# Mutating an antibody against an Escherichia peptidase domain

A glutamate on one strand of the target offered its carboxylate to both antibody chains at once, accepting hydrogen bonds from a heavy-chain serine and a light-chain tyrosine. The target was an Escherichia peptidase S24/S26A/S26B/S26C domain-containing protein, possibly just one domain of it. All structures and binding effects described here were computed, not measured.

Target: MLAIEQEILRSKNINPSSLSVLQSNDELMSPTISPGSQVLINTDDTEIHEGIYALEDRNGLVVLRHCRVIPGDNAVMLSTERDAEMNTKHLNNEEFKRYKVLGRVVSVVNWL

Starting antibody Fv: VH: QVQLQQSGADLVRPGASVKLSCTASGFISENDDIHWVKQRPEQGLEWIGRIIPGKGETKYAPKFQDKATLTADTSSNTAYLQLSSLTSEDTAVYYCGRLQASQSWGQGTTLTVSS VL: DIVMTQSQKLMSTSVGDRVSITCKASQILIPSLAWYQQKPGQSPKPLIYLKKIRATGVPDRFTGSGSGTDFTLTINNVQSDDLADYFCLQDKGGQLTFGAGTKLELK

Predicted structure:
């Protein structure tokens, strides 16, 4: 396990005790997150602003998505890097409640 | 919610093979995994391996590489664990599980290997 | 390979107590760590995943914590329904490793 410098964590206001690793299995966030990559998430950072988040859907499936808040519409846009045309979703607050936000992605370890 | 239904208890003779099944209800992603776990009294839980049914990709614990074969049929949402050359050491309860972040376990299949 | 050690095989407690069940990794890691509860004749039930996220339906008196090599499941205000075996689980690249378990029983 690669050690993460405590200075980097402090500069990003990340509590080390909130960090967990998730292995990515899907290709939709390639090339940023390749299948088989380890994805480091901050489980204390669950309020959507703008970034990549780990989400758990109603079936318990964990997905990684670009998320951002759409001002004025009280909505969240979910998107992917690959096949974005088919996978971009604009969700109002009620629709988004079906997801459990597990945390914000803070680092990715891709294996080349 | 995904639920996992496993095949019923089985009694087999040493030297035989058996194929245990695990059927998922609900949506299963192309990238979802199904894990298999063995539990004997006093031995705890042992990971056998996992399969990604949509891709057919498998990974096995070293102890089980020559004992277990994992397959899947995506048309029926069913994963299979085949155990070969059965001995009394294979008597156990076998679980399938979708063991990512949100967890689902099957109810378990009791396998008895008796001469 | 990473070994997960639960040094306490059996713990005796009373209803209302606070109990800490430990799990130690053989290497420093940032975990994909989970905790499971299992009662006789039942499949394991998830309690905690990603180190500290409670599974659906798990009371908030169950908490997970830890970093480095030392991880803890804490049960506050133990109820008689909490008497069970407790296992930690670590996921390393799709390879799972279980602790040997800790049995919680009444004094």
């Amino acid at each position: 396990m690669l050690a993460i410098e405590q200075e980097i964590l402090r500069s990003k206001n990340i509590n080390p005790s909130s960090l967990s690793v998730l292995q990515s299995n899907d290709e939709l966030m390639s090339p940023t997150i390749s299948p088989g990559s380890q994805v480091l998430i901050n489980t204390d950072d669950t309020e959507i602003h703008e970034g990549i988040y780990a989400l758990e859907d109603r079936n318990g499936l964990v997905v990684l998505r670009h998320c951002r808040v759409i001002p004025g519409d009280n909505a969240v846009m979910l998107s992917t890097e690959r096949d974005a045309e088919m996978n971009t979703k604009h969700l109002n607050n009620e629709e988004f409640k079906r997801y459990k936000v597990l945390g914000r992605v803070v680092s990715v370890v891709n294996w080349l | 919610q995904v639920q996992l239904q496993q095949s019923g208890a089985d009694l087999v003779r040493p030297g035989a093979s058996v194929k245990l099944s695990c059927t998922a209800s609900g949506f299963i992603s192309e990238n979802d995994d199904i894990h298999w776990v063995k539990q004997r009294p006093e031995q705890g839980l042992e990971w056998i391996g996992r399969i990604i049914p949509g891709k057919g990709e498998t990974k096995y614990a070293p102890k089980f590489q020559d004992k277990a074969t994992l397959t899947a049929d995506t048309s029926s949402n069913t994963a299979y664990l085949q155990l070969s050359s059965l001995t009394s050491e294979d008597t156990a309860v076998y679980y399938c599980g979708r063991l990512q972040a949100s967890q689902s376990w099957g109810q378990g299949t009791t396998l008895t290997v008796s001469s | 390979d990473i070994v997960m050690t639960q040094s306490q095989k059996l713990m005796s407690t009373s209803v209302g107590d606070r109990v800490s069940i430990t799990c130690k990794a053989s290497q420093i890691l940032i975990p994909s760590l989970a905790w499971y509860q299992q009662k006789p004749g039942q499949s394991p039930k998830p309690l905690i995943y990603l180190k500290k996220i409670r599974a659906t339906g798990v009371p908030d008196r169950f908490t997970g914590s830890g970093s480095g090599t030392d991880f803890t499941l804490t049960i506050n205000n133990v109820q008689s329904d909490d008497l069970a075996d407790y296992f930690c689980l670590q996921d390393k690249g799709g390879q799972l490793t279980f602790g040997a378990g800790t049995k919680l029983e009444l004094k």

Numbering is sequential along each chain. Antibody residues are marked heavy or light, and all others belong to the target. Each variant was built on the running best and compared with it.

At the start, heavy Ser102 and light Tyr49 held that glutamate, Glu56. The light chain's CDR-L1 and CDR-L2 loops met the strand from Leu19 to Val21, with light Leu50 also resting on Leu102. The heavy chain reached the loops around Asn25 and Gly60.

## Heavy D32F + light K52S

This pair ranked worse. Light Lys52 had formed a salt bridge with Asp44, which the short, neutral serine exchanged for a hydrogen bond to Thr43. Heavy Asp32 had only grazed Leu61, and phenylalanine found no lasting partner. Heavy Ser102 also released Glu56, so weaker polar pairing was a plausible cause.

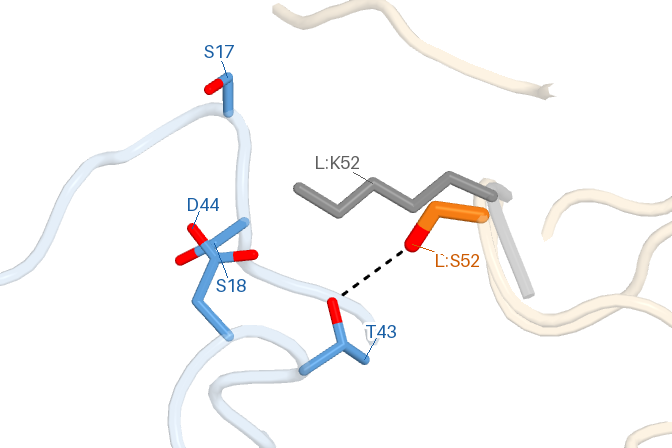
Light K52S near Thr43 and Asp44, with the old side chain gray, the new one orange and target residues blue. Here and below, any dashes link polar atoms that lie close in one sampled model; the text follows the consensus of the predictions, so the two can differ.

## Light S32M + K51Y

The variant came out far behind in the prediction. Light Ser32 had hydrogen-bonded to the backbone of Val21, and light Lys51 to that of Ser17 and Leu19. The bulky replacements may have disrupted this close polar fit, but the variant could not be placed reliably.

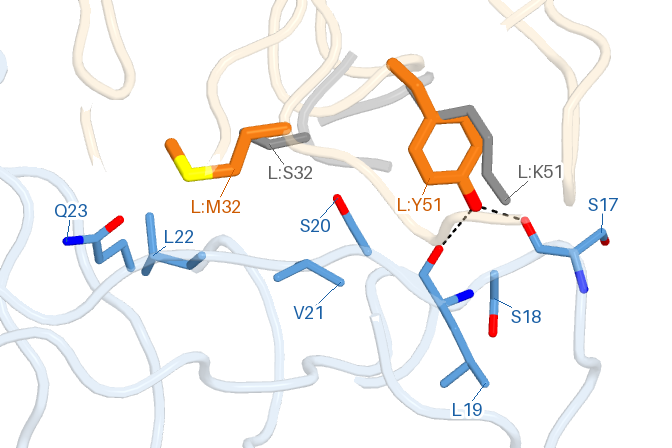
Light K51Y and S32M beside the target segment from Ser17 to Gln23.

## Heavy S29K + A101L

The ranking hardly moved. Both original residues had been marginal contacts. Heavy Lys29 now formed a salt bridge with Asp26 and lay against Leu61, while heavy Leu101 packed against Val62. These reasonable-looking additions brought no net gain, and the starting design stayed.

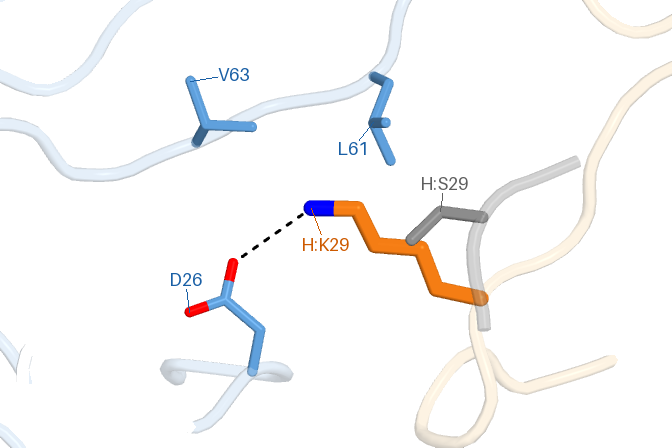
Heavy S29K with Asp26, Leu61 and Val63.

## Heavy S29F

Alone, this mutation was predicted to leave binding about the same. Serine had brushed Leu61, and the aromatic ring made no persistent contact, suggesting that little depended on this CDR-H1 side chain. It was not kept.

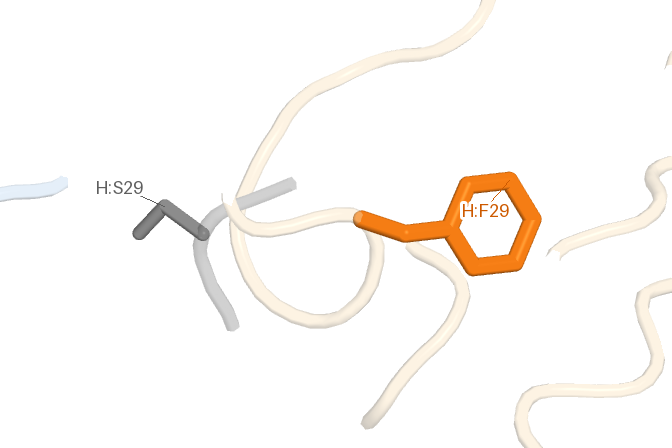
Heavy S29F, with the old binder laid onto the new pose and no target residue close enough to draw.

## Light L29Y + L50G

Together these ranked far worse. Light Leu29 had scarcely reached Met1, whereas light Leu50 had packed against Ser20 and Leu102 and hydrogen-bonded to Ser20 through its backbone. No dependable pose emerged. Glycine would have removed that hydrophobic packing, though the tyrosine could also have been responsible.

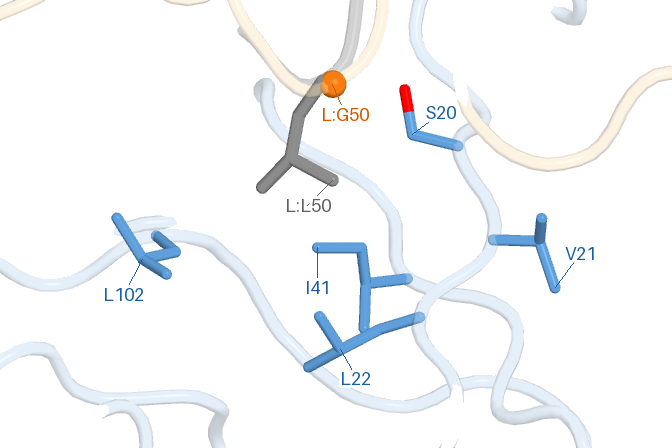
Light L50G near Ser20, Leu22 and Leu102, with the variant laid onto the earlier design's pose.

## Heavy N31Y + light S32N

This variant ranked better and became the running best. Heavy Tyr31 preserved the backbone hydrogen bond and packing with Asn25, and its larger side chain also covered Asp26. Light Asn32 lost serine's hydrogen bond to Val21, only skimming Val21 and Leu22. The broader heavy-chain contact may have helped, but neither mutation was tested alone.

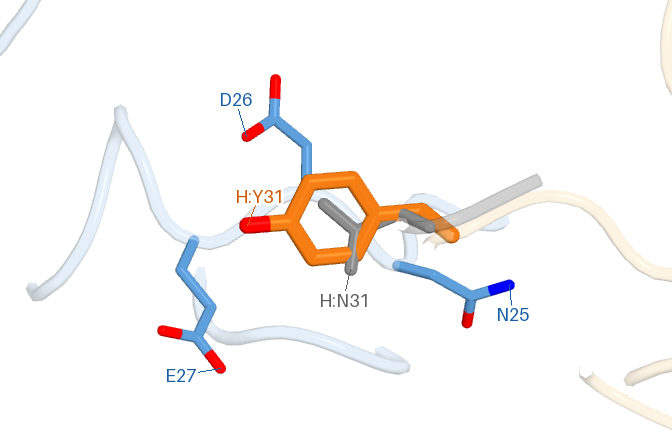
Heavy N31Y against Asn25, Asp26 and Glu27.

## Heavy Y31M

Methionine came out level with tyrosine in the prediction. It kept the contacts with Asn25 and Asp26 and added Leu61, so an aromatic ring seemed unnecessary here. Heavy Tyr31 stayed.

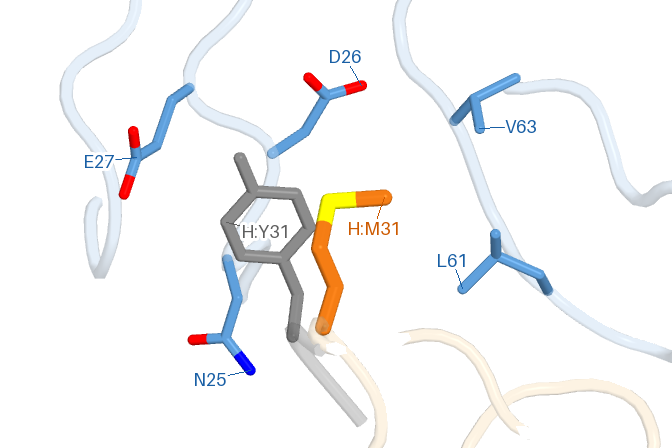
Heavy Y31M with Asn25, Asp26, Glu27 and Leu61.

## Heavy A101G + light K92H

The pair was predicted to improve binding and was carried forward. Heavy residue 101 touched the target only lightly before and after, and light residue 92 had no stable contact either way. Elsewhere, heavy Gln103 gained a hydrogen bond to the Asn59 backbone and packed against Leu61, while heavy Tyr31 traded its bond to Asn25 for one to Glu27. Glycine's flexibility may have let CDR-H3 settle differently, although a contribution from histidine could not be excluded.

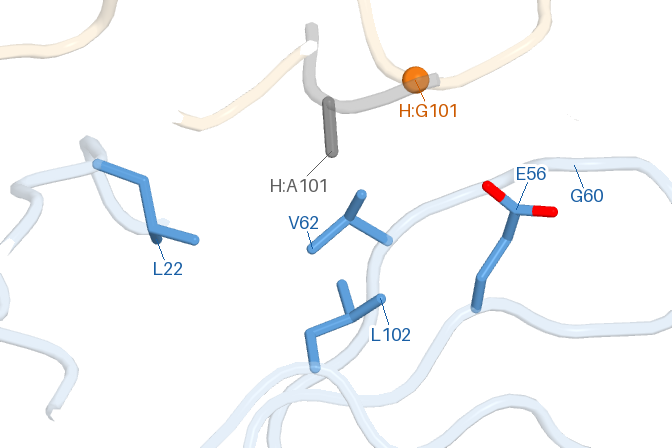
Heavy A101G near Glu56, Gly60 and Val62.

## Heavy D32G + light I53N

These mutations came out behind in the prediction. Light Asn53 packed against Lys100 and Leu102, which isoleucine had only grazed. Heavy Gly32 came faintly into contact with Asn25, but neighbouring heavy Tyr31 lost its hold on Asn25, Asp26 and Glu27. A looser CDR-H1 was one possible explanation.

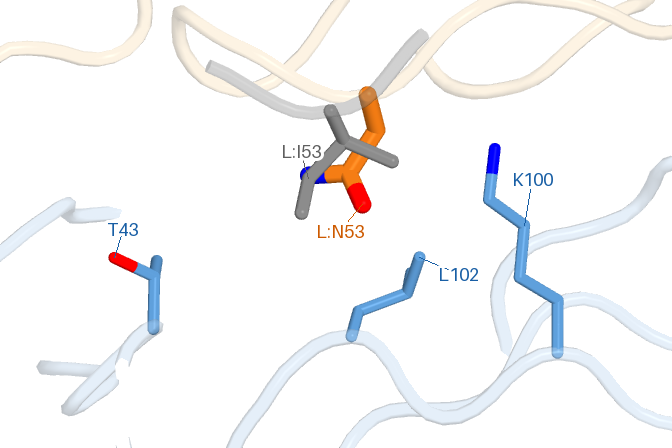
Light I53N with Thr43, Lys100 and Leu102.

## Light N32V

This single mutation ranked far worse. Valine packed against Val21, as asparagine did in the running best, and the loss of heavy Gln103's packing on Leu61 hardly explained so large a drop. A branched, nonpolar side chain may have been ill suited to lying beside the strand's polar backbone.

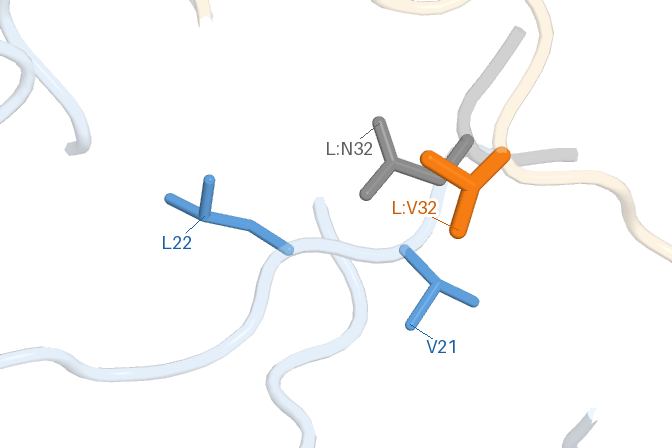
Light N32V beside Val21 and Leu22.

## Light N32G + L50A

A large loss of binding was predicted. Light Gly32 retained only a faint contact with Val21. Light Ala50 still touched Leu22 but gave up leucine's contacts with Ser20 and Leu102, and light Ile30 came away from Leu19 and Ser20. Shrinking both side chains apparently left the strand poorly supported.

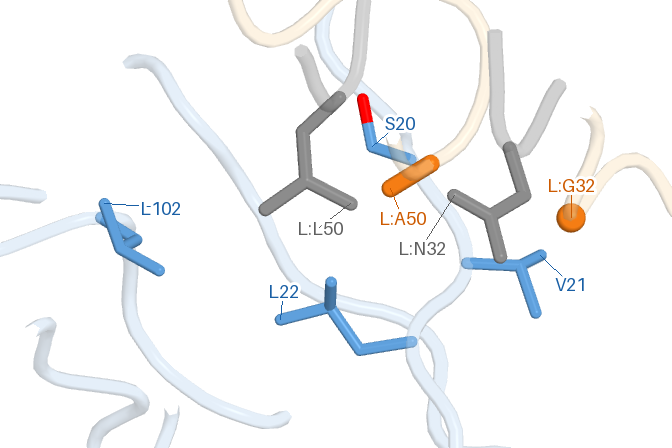
Light L50A and N32G with Ser20, Val21, Leu22 and Leu102.

## Light Y49H + K52L

The variant fell far behind in the prediction, and its position on the target was uncertain. Light Tyr49 had bonded to Glu56 and packed against Leu102, while light Lys52 had touched Thr43 and paired with Asp44. Histidine has a shorter reach and leucine has no charge, so both acidic residues may have lost partners.

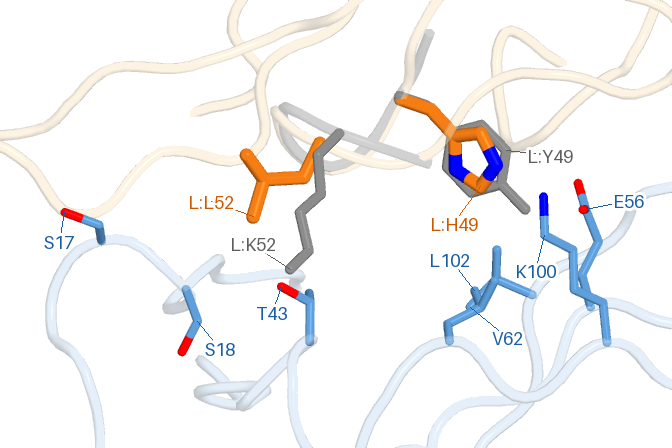
Light Y49H and K52L near Thr43, Glu56, Lys100 and Leu102.

## Heavy R98M + light L50I

This combination ranked worse. Heavy Met98 packed against Leu61, which arginine had merely brushed. Light Ile50 kept the backbone bond to Ser20 and the contacts with Leu22 and Leu102, but no longer packed against Ser20. Leucine's shape may have fitted better, or removing the arginine may have been costly.

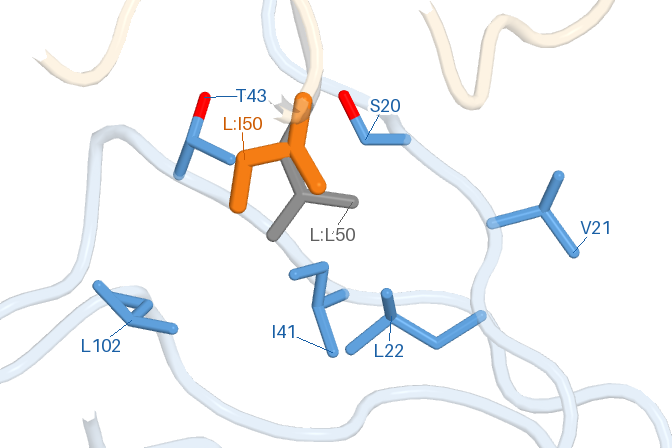
Light L50I with Ser20, Leu22 and Leu102.

## Heavy S102R + light R54Y

These were predicted to impair binding. Heavy Arg102 bonded to Glu56 through its backbone rather than forming a salt bridge, and also reached the Arg58 backbone and Gly60. Light Tyr54 kept arginine's backbone bond to Lys100. Heavy Gln103 lost Asn59 and Leu61, suggesting that its longer neighbour had unsettled CDR-H3.

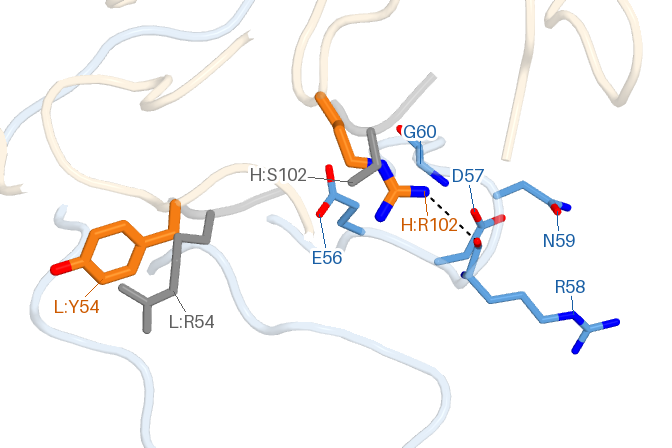
Heavy S102R and light R54Y, shown with the target segment from Glu56 to Gly60.

## Light N32M

Methionine ranked worse than asparagine. It kept Val21 and added Leu22, but light Leu50 lost Leu22 and heavy Gln103 lost Leu61. As with valine, a nonpolar side chain seemed a poor match for this spot.

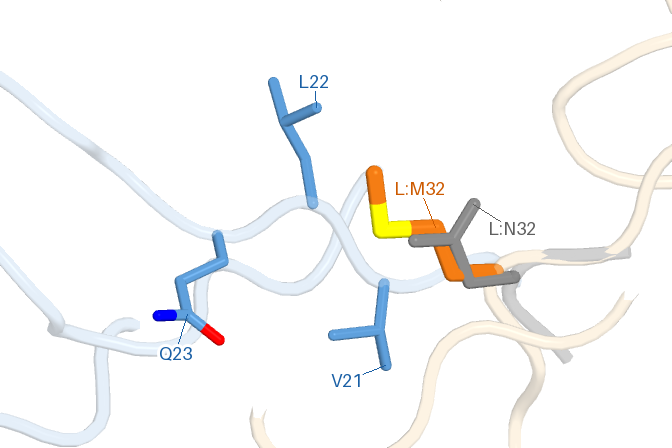
Light N32M beside Val21, Leu22 and Gln23.

## Heavy Y31L + D32S

The prediction showed no clear change, and neither mutation was kept. Heavy Leu31 packed against Leu61 in place of tyrosine's contacts with Asn25, Asp26 and Glu27, while heavy Ser32 just reached Asn25. A new salt bridge from heavy Lys55 to Glu27 may have compensated.

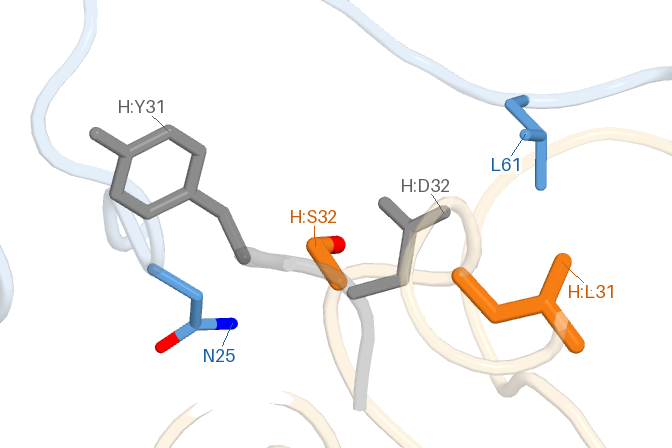
Heavy Y31L and D32S near Asn25 and Leu61, with the old binder laid onto the new pose.

## Light L29G

This mutation came out ahead in the prediction and became the running best. Leucine had made no consistent contact, and glycine only skimmed Met1, Leu2 and Ala3. Around it, however, light Ile2 and light Pro31 now packed against Met1, and light Ile30 formed a backbone-to-backbone hydrogen bond with Leu2. Removing the side chain probably made room for the target's N-terminus, outweighing a few lost contacts, including heavy Tyr31's bond to Glu27.

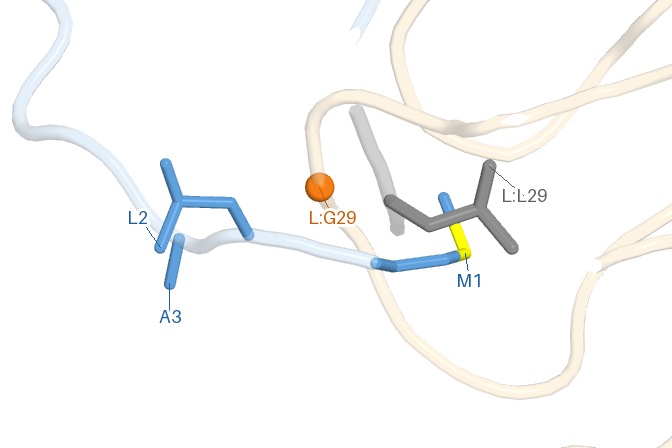
Light L29G alongside Met1, Leu2 and Ala3.

## The resulting design

The overall best carried heavy N31Y + A101G and light L29G + S32N + K92H. It ranked far better than the start, with a moderately confident predicted interface.

Final antibody Fv: VH: QVQLQQSGADLVRPGASVKLSCTASGFISEYDDIHWVKQRPEQGLEWIGRIIPGKGETKYAPKFQDKATLTADTSSNTAYLQLSSLTSEDTAVYYCGRLQGSQSWGQGTTLTVSS VL: DIVMTQSQKLMSTSVGDRVSITCKASQIGIPNLAWYQQKPGQSPKPLIYLKKIRATGVPDRFTGSGSGTDFTLTINNVQSDDLADYFCLQDHGGQLTFGAGTKLELK

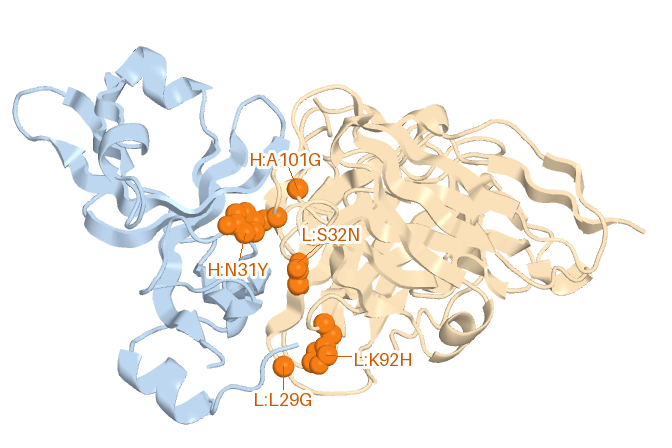
The whole final complex, with the target pale blue, the binder pale orange and side chains that differ from the start as orange spheres.

## What the target wants from a binder

The predictions favored a light chain fitted closely to the strand from Leu19 to Leu22. Light Ile30 and Leu50 supplied hydrophobic packing, while light Pro31 and Lys51 hydrogen-bonded to the target's backbone. Light position 32 did best with a small polar residue, and valine or methionine alone impaired predicted binding. Light Tyr49 and heavy Ser102 served Glu56, and light Lys52 supplied a positive charge for Asp44. Variants replacing light residues 49 to 52 or heavy Ser102 all ranked lower, though each carried two mutations.

Glycine was favored at light 29, where Met1 settled among light Ile2, Ala25, Pro31, Phe71, Gln90 and His92. If the target sequence is part of a longer chain, that free end may not be available. Heavy Gly101 was favored only in combination, and heavy positions 29 and 31 tolerated varied side chains.

Overall, the predictions favored preserving the strand packing and the partners of both acidic residues, leaving room for the N-terminus, and avoiding both nonpolar bulk at light 32 and truncation at light 50.